# Fitting a nanobody to a TfoX N-terminal domain

This site on a bacterial TfoX N-terminal domain-containing protein posed a mixed chemical problem. Hydrophobic side chains on its strands and loops lay beside charged groups, so a binder had to cover nonpolar surface without stranding polar atoms.

Target sequence: MASDQSFVQYVCDQMQSAGDVSFRKMFGEYALYHADKVVALVCDNQLYLKPTAAGRTILETPREAPPYPGAKPHFMVTELIDDADALAELVAATGRELPEPKPRKPRKRRS

Starting nanobody, numbered sequentially along the chain: QVQLQESGGGLVQAGGSLRLSCAASGNTDSIKQLGWYRQAPGKEREFVAAISRDGETDYADSVKGRFTISRDNAKNTVYLQMNSLKPEDTAVYYCASEFQGYWGQGTQVTVSS

Co-folded model of the target and the binder:
């Protein structure tokens, strides 16, 4: 199995103070969402954060690796997972740099 | 950078069939899975089907048995065969590599009763 749901749940719990955190499994991998954006993947029980300038600054010299063969390198997050405040700050900063997904959520309008 | 281009949408009577295509170009090695999502007016987008690079498939319950996703690796193209279409299948259909954040522009499918 690629990743344990219990590990993914723990990581998501550690991110909770960033708000609007969830995950989705597909084909043995997990995507972690913040504010309707995929901010990270979990593959082989390793958290791979999407690379951003803010994330590089917060992590300083992050290790980078593709989460799977052929993928764009991501920041590998390890020890920081256990620091919930720092992890949530990292996630929020990452989400602010990532583009809005398409299709956009529909606007709810009341007259 | 990856570009996804959908085609094959249109107007069809209930009970009919359509075949959607999604051509991927650019750095396609960065794509582990491709899928189809749909969004009807005023509703949230909804997962339809996905296929992995290895050929594993997943389907929303609402389309199982009616829709089939397939992949032509040589053409970097994914197909969605939609059979037994119903009016509730009416939506814009998007090809996506959602986990990697790539989305197409969408193709309209309209199923008339």
């Amino acid at each position: 199995m690629a990743s344990d749901q219990s590990f993914v749940q723990y990581v998501c719990d550690q991110m909770q103070s960033a708000g609007d955190v969830s995950f989705r499994k597909m084909f043995g991998e997990y995507a972690l969402y913040h504010a309707d954006k995929v901010v990270a993947l979990v593959c082989d029980n390793q958290l791979y954060l999407k690379p951003t300038a803010a994330g590089r600054t917060i992590l300083e010299t992050p290790r980078e690796a593709p989460p799977y063969p052929g993928a764009k390198p991501h920041f590998m997050v390890t020890e920081l997972i256990d620091d919930a405040d720092a992890l949530a700050e990292l996630v929020a900063a990452t989400g602010r740099e990532l583009p809005e997904p398409k299709p956009r959520k529909p606007r709810k309008r009341r007259s | 950078q990856v570009q996804l281009q959908e085609s094959g949408g249109g107007l069809v009577q209930a009970g009919g069939s359509l075949r959607l295509s999604c051509a991927a170009s650019g750095n396609t090695d960065s794509i582990k899975q491709l899928g189809w999502y749909r969004q009807a007016p005023g509703k949230e987008r909804e997962f339809v089907a996905a296929i992995s690079r290895d050929g594993e498939t997943d389907y929303a319950d609402s389309v199982k048995g009616r829709f089939t996703i397939s992949r032509d690796n040589a053409k970097n193209t994914v197909y969605l065969q939609m059979n037994s279409l119903k009016p509730e299948d009416t939506a814009v259909y998007y090809c996506a590599s959602e986990f990697q954040g790539y989305w197409g522009q969408g193709t309209q499918v309209t199923v008339s009763s």

Every structure and effect described here came from computational prediction rather than measurement.

In the starting model, the nanobody's three binding loops, CDR1 to CDR3, gathered around the target's Arg24, Met26, Phe27 and Tyr68, while its framework met the target's tail around Pro103. A script chose the substitutions, all in the nanobody. Each candidate was built on the current lead, initially the starting design, and replaced it only if predicted to be better.

## 1. Ala50→Tyr and Glu98→Leu

Ala50, in CDR2, lay against the target's Met26 and Phe27. Glu98, in CDR3, formed a salt bridge with target Arg24 and a hydrogen bond with target Tyr33. For this variant, predicted binding deteriorated sharply. No reliable complex emerged. Leucine could supply neither polar interaction, and tyrosine may have crowded alanine's space, but the two effects could not be separated.

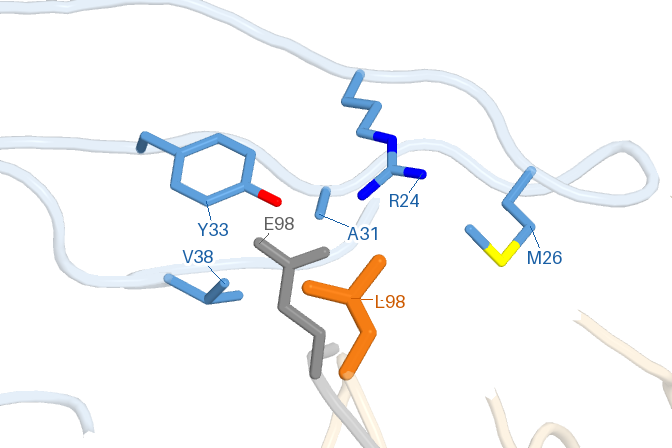
Glu98→Leu laid onto the earlier pose near target Arg24, Tyr33 and Val38, with the old side chain gray, the new one orange and target residues blue. Each close-up shows one of several predicted models, with close polar atoms joined by dashes; the text counts only contacts that most of the models share.

## 2. Ser30→Tyr

Ser30, in CDR1, hydrogen-bonded through its backbone to target Tyr68. The binding outlook was predicted to be negative. The new ring touched target Gly70, but the backbone bond disappeared, as did one from framework Tyr37 to target Arg24. Accommodating the ring may have shifted the nanobody.

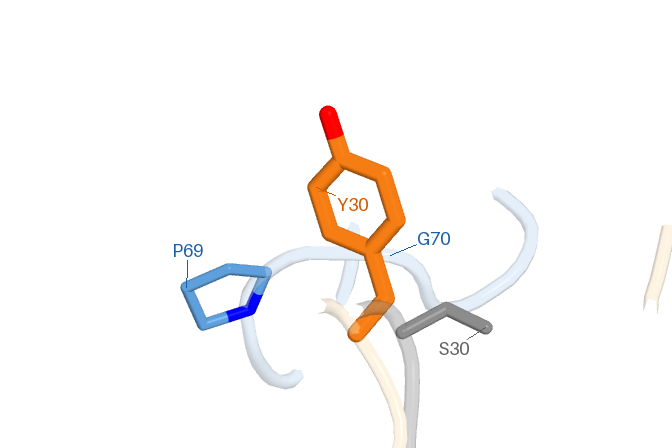
Ser30→Tyr near target Pro69 and Gly70, with the old binder laid onto the new pose.

## 3. Lys32→Arg and Phe99→Trp

Lys32, in CDR1, formed a salt bridge with target Glu29 and rested on Tyr68. Phe99, in CDR3, contacted the target's Arg24, Met26, Glu29, Tyr30, Ala31 and Leu41, and its backbone hydrogen-bonded to Lys50. The double mutant looked like an improvement in the prediction and became the current lead.

Arg32 stayed on Tyr68 and exchanged the salt bridge for a hydrogen bond to the backbone of target Phe27. Trp99 kept all of phenylalanine's partners except Arg24. Arginine's reach and tryptophan's broader ring were both plausible advantages, but neither was tested alone.

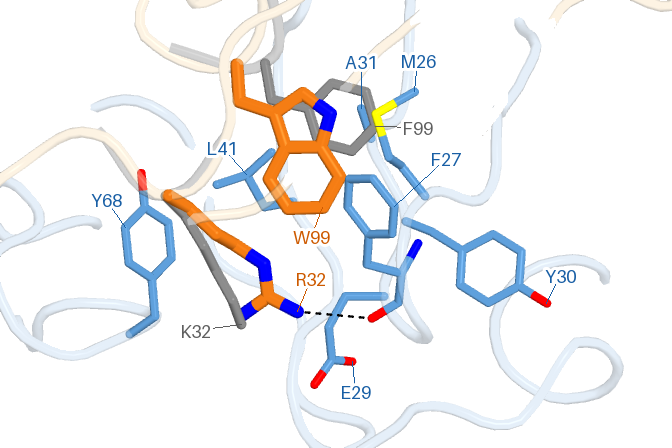
Lys32→Arg and Phe99→Trp among target Met26, Phe27, Glu29, Tyr30, Ala31, Leu41 and Tyr68.

## 4. Arg32→Ile

Arg32 linked the target's Phe27 backbone with its Tyr68 side chain. Isoleucine brought a predicted impairment. It still touched Tyr68, but had no side-chain donor for Phe27. The nanobody also lost Ser30's bond to Tyr68 and Asp58's contact with Phe27, suggesting that arginine helped position other residues.

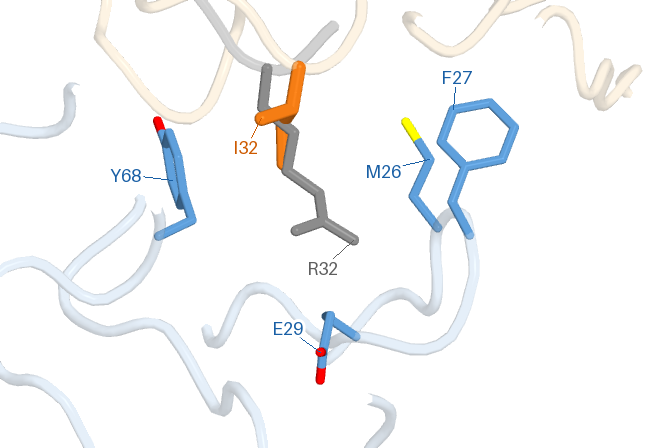
Arg32→Ile near target Phe27, Glu29 and Tyr68.

## 5. Ile51→Tyr and Ser52→Thr

In CDR2, Ile51 only grazed target Phe27, while Ser52 packed against it. With both replaced, modelled binding weakened. Thr52 kept its contact, Tyr51 found no consistent partner, and Arg32 lost its bond to the Phe27 backbone. Added bulk at either position may have altered the fit around that target residue.

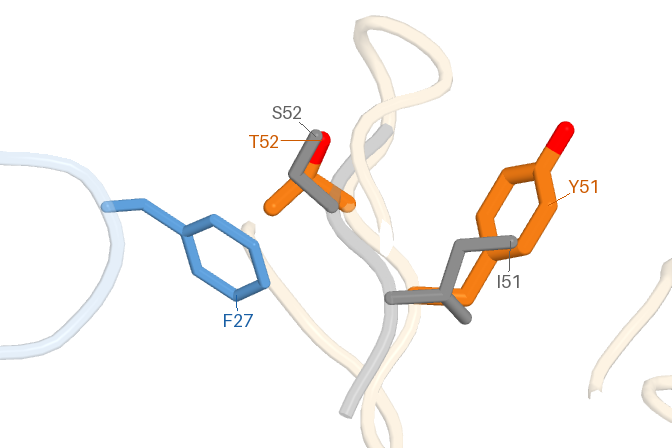
Ile51→Tyr and Ser52→Thr beside target Phe27.

## 6. Gln100→Phe

Gln100, in CDR3, hydrogen-bonded to target Tyr68. The computed outlook for phenylalanine was strongly negative, and the model found no convincing arrangement of the complex. This single change replaced a flexible amide with a rigid, nonpolar ring, so the lost bond, crowding or both were likely responsible.

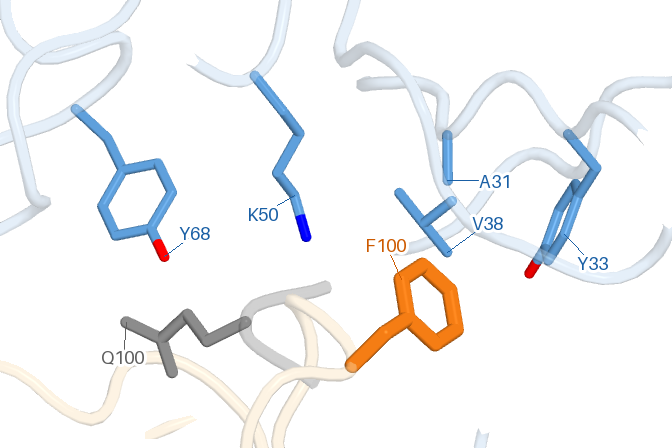
Gln100→Phe laid onto the earlier pose near target Tyr33, Lys50 and Tyr68.

## 7. Trp99→Tyr

Trp99 covered the target's Met26, Glu29, Tyr30, Ala31 and Leu41, with its backbone bonded to Lys50. The tyrosine mutant looked like a large step backward in the prediction. Only the Met26, Ala31 and Leu41 contacts survived, and Arg32 lost its bond to target Phe27. Because phenylalanine had made the fuller set of contacts, smaller ring size alone was a poor explanation. Tyrosine's hydroxyl may have been ill suited to this largely nonpolar patch.

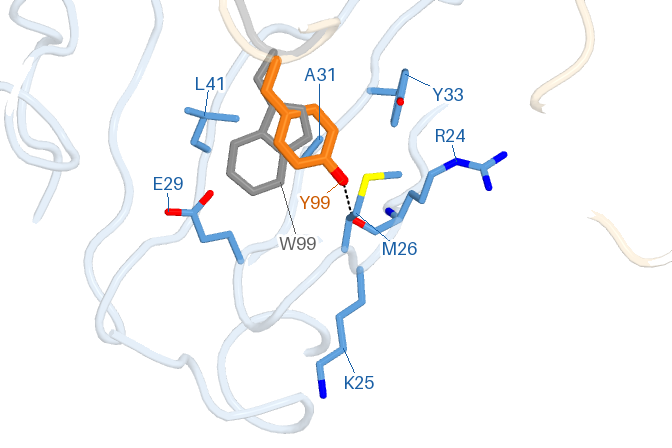
Trp99→Tyr near target Met26, Glu29, Ala31 and Leu41.

## 8. Ser52→Glu and Thr57→Asn

Ser52 rested on target Phe27, which Thr57, also in CDR2, merely brushed. The pair of substitutions was predicted to impair binding. Both new residues kept similar contacts, but Arg32's bond to the Phe27 backbone was lost. A carboxylate may have been an unfavorable neighbor for the aromatic ring, although the contacts did not establish which substitution mattered.

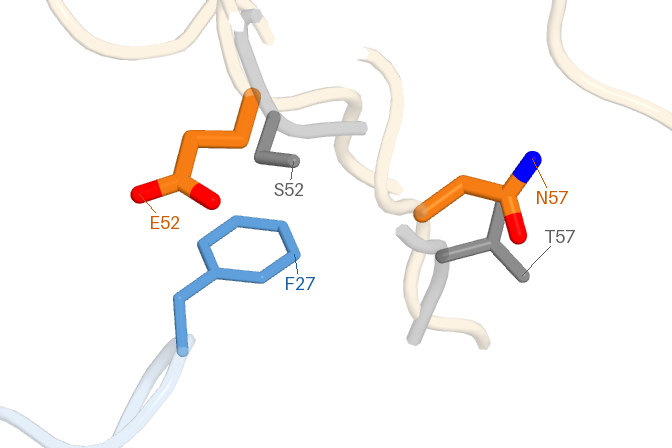
Ser52→Glu and Thr57→Asn beside target Phe27.

## 9. Arg32→Val

Arg32 bonded to the target's Phe27 backbone and lay against Tyr68. With valine, predicted binding declined. Val32 retained only Tyr68, which Trp99 now also touched. Meanwhile, the nanobody's Ser30 lost its bond to Tyr68 and its Gln33 left target Met26. As with isoleucine, a short, branched hydrocarbon seemed unable to support CDR1's surrounding contacts.

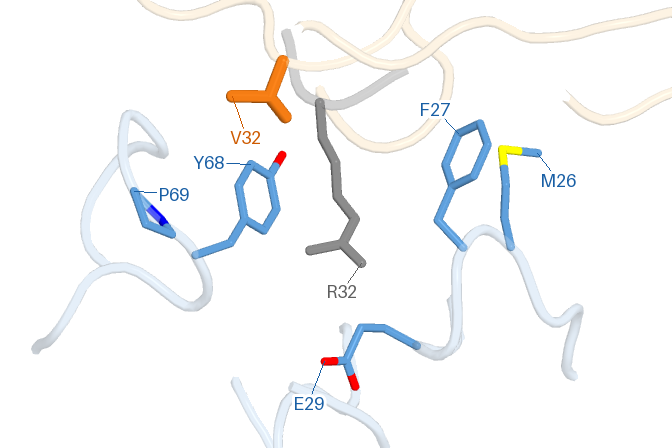
Arg32→Val near target Met26, Phe27 and Tyr68.

## 10. Thr57→Pro and Glu98→Pro

Thr57 made marginal contact with target Phe27, whereas Glu98 engaged target Arg24 and Tyr33. The predicted outlook was very poor, with no dependable binding mode. Proline removed Glu98's carboxylate and could have distorted either loop by restricting its backbone, so the cause remained ambiguous.

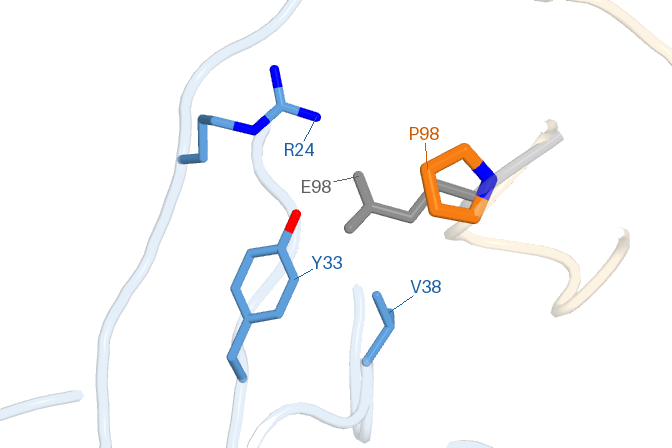
Glu98→Pro laid onto the earlier pose near target Arg24, Tyr33 and Val38.

## 11. Arg32→Asp

Arg32 held the target's Phe27 backbone and Tyr68, close to acidic Glu29. In the model, aspartate looked like a major setback. It touched Tyr68, but the Phe27 bond vanished, along with the same Ser30 and Gln33 interactions lost with valine. Repulsion from Glu29 plausibly explained why this charge reversal fared worse than either branched hydrocarbon.

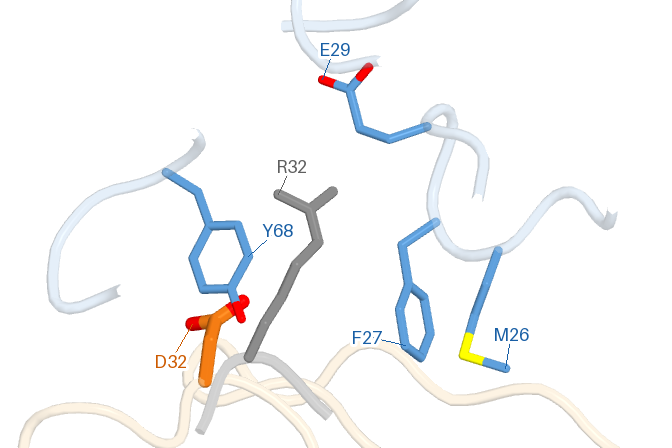
Arg32→Asp near target Phe27, Glu29 and Tyr68.

## 12. Arg32→Leu and Trp99→Met

Arg32 contacted target Phe27 and Tyr68, and Trp99 covered the patch around target Ala31 and Leu41. Replacing both caused a severe predicted impairment.

Leu32 touched Glu29 and Tyr68 without bonding to Phe27. Met99 kept the target's Met26, Tyr30, Ala31 and Leu41, but lost Glu29 and Lys50. Nanobody Arg53 gained a bond to the backbone of target Pro69, while Phe47 and Ala50 left target Met26 and Arg45 lost a salt bridge to target Asp36. These scattered changes suggested a shifted interface that hydrophobicity alone could not hold in place.

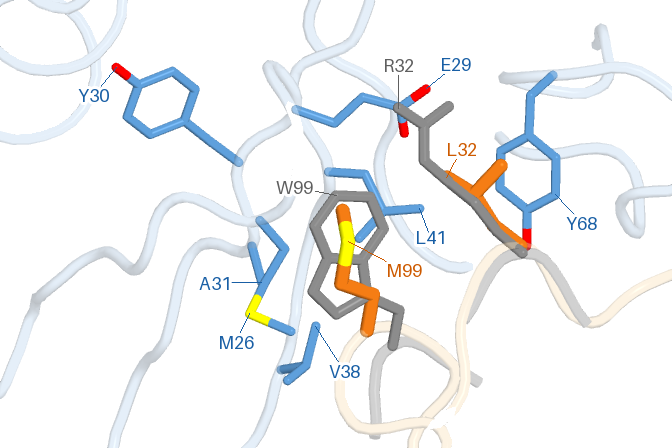
Arg32→Leu and Trp99→Met among target Met26, Glu29, Tyr30, Ala31, Leu41 and Tyr68.

## 13. Ile51→Leu and Ser52→Tyr

Ile51 lay at the fringe of target Phe27, and Ser52 sat directly against it. Predicted binding fell steeply, and no credible complex was obtained. Tyrosine may have been too large for serine's place, though a contribution from leucine could not be excluded.

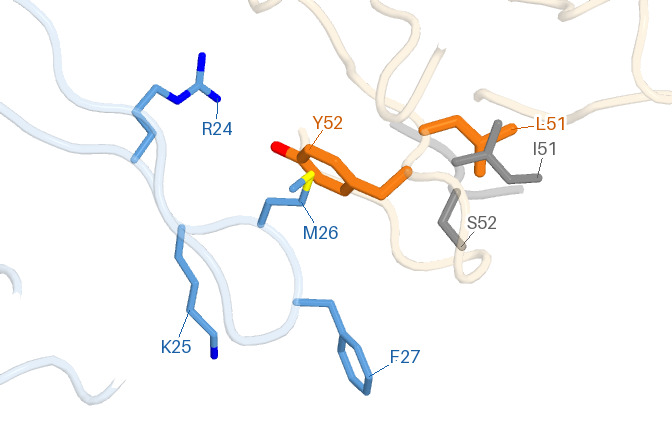
Ile51→Leu and Ser52→Tyr near target Met26 and Phe27.

## 14. Glu98→Met and Trp99→Asp

Glu98 paired with target Arg24 and Tyr33, while Trp99 lay on the neighboring hydrophobic patch. The computed outlook was strongly unfavorable, and the placement of the nanobody was uncertain. The substitutions put a nonpolar chain where a salt bridge had been and a charge where a ring had been. Either mismatch might have sufficed.

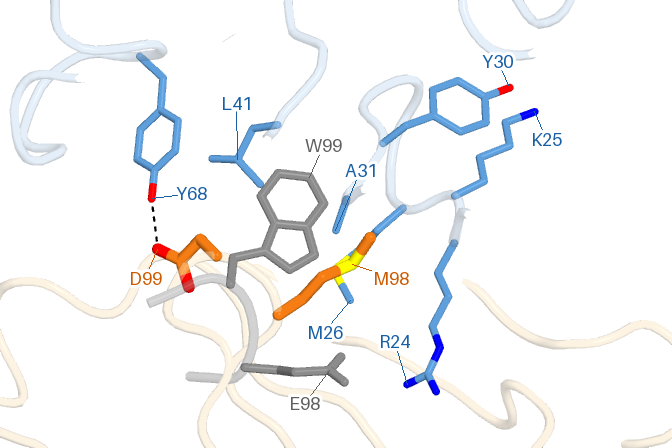
Glu98→Met and Trp99→Asp near target Arg24, Met26, Ala31 and Leu41.

## 15. Ser30→Arg

Ser30 contributed a backbone hydrogen bond to target Tyr68. The arginine mutant was predicted to bind about as well, and the current lead was retained. Arg30 preserved the bond and reached target Lys72. Its flexible chain apparently fitted, though the nearby like charge may have offset any benefit from the added contact.

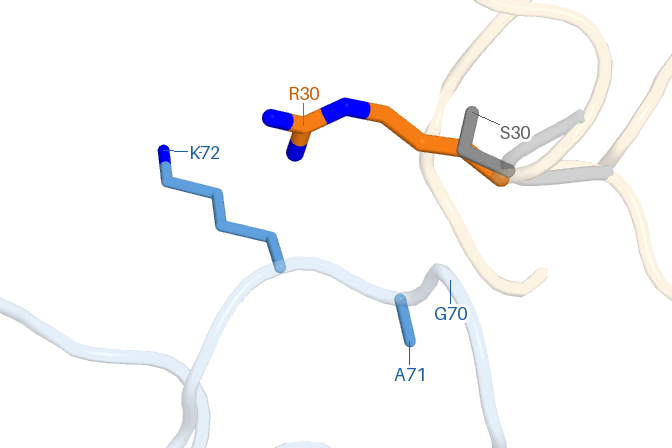
Ser30→Arg beside target Gly70, Ala71 and Lys72.

## 16. Ser30→Asp

Ser30 still met target Tyr68 through its backbone. Aspartate gave a predicted improvement, and this candidate became the current lead. Asp30 kept the bond and added contact with target Ala71, while framework Glu44 gained contact with target Pro106. A short acidic side chain may have suited the loop bearing Lys72, although no salt bridge to it appeared.

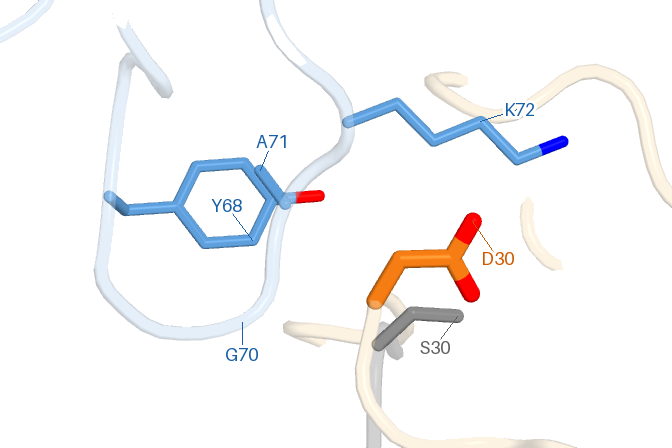
Ser30→Asp beside target Tyr68, Ala71 and Lys72.

## The final design

The best design carried Ser30→Asp, Lys32→Arg and Phe99→Trp. Its predicted binding was far better than that of the starting nanobody, although confidence in the modelled interface was only moderate.

Final sequence: QVQLQESGGGLVQAGGSLRLSCAASGNTDDIRQLGWYRQAPGKEREFVAAISRDGETDYADSVKGRFTISRDNAKNTVYLQMNSLKPEDTAVYYCASEWQGYWGQGTQVTVSS

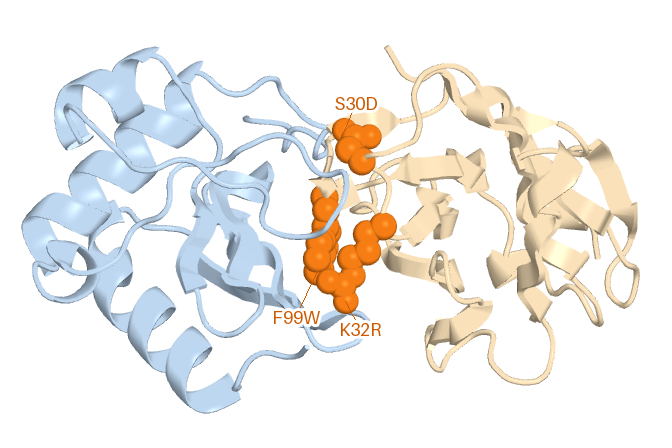
The final complex, with the target pale blue, the nanobody pale orange and side chains that differ from the start as orange spheres.

## What the target asked of a binder

The predictions favored a large, mostly nonpolar ring at nanobody position 99, covering target Met26, Ala31 and Leu41. The best design used tryptophan, and tyrosine was a poor substitute. Polar residues flanked it: Gln100 bonded to target Tyr68, and Glu98 to target Arg24 and Tyr33, although Glu98 was never replaced alone.

In CDR1, the predictions favored a long, positive side chain at position 32, with arginine reaching the target's Phe27 backbone. Aliphatic residues fared worse there, and aspartate much worse. Position 30 did best with aspartate and tolerated serine or arginine, all of which preserved the backbone bond to target Tyr68 that tyrosine lost.

Around target Phe27, the paired substitutions tentatively favored keeping nanobody Ala50 and Ser52 small. Framework Gln39, Arg45, Tyr94 and Trp103 met the target's tail around Pro103, but went untested. Overall, the predictions argued against extra bulk in CDR2, polar groups on the hydrophobic patch, and exchanging the surrounding hydrogen bonds for nonpolar contact.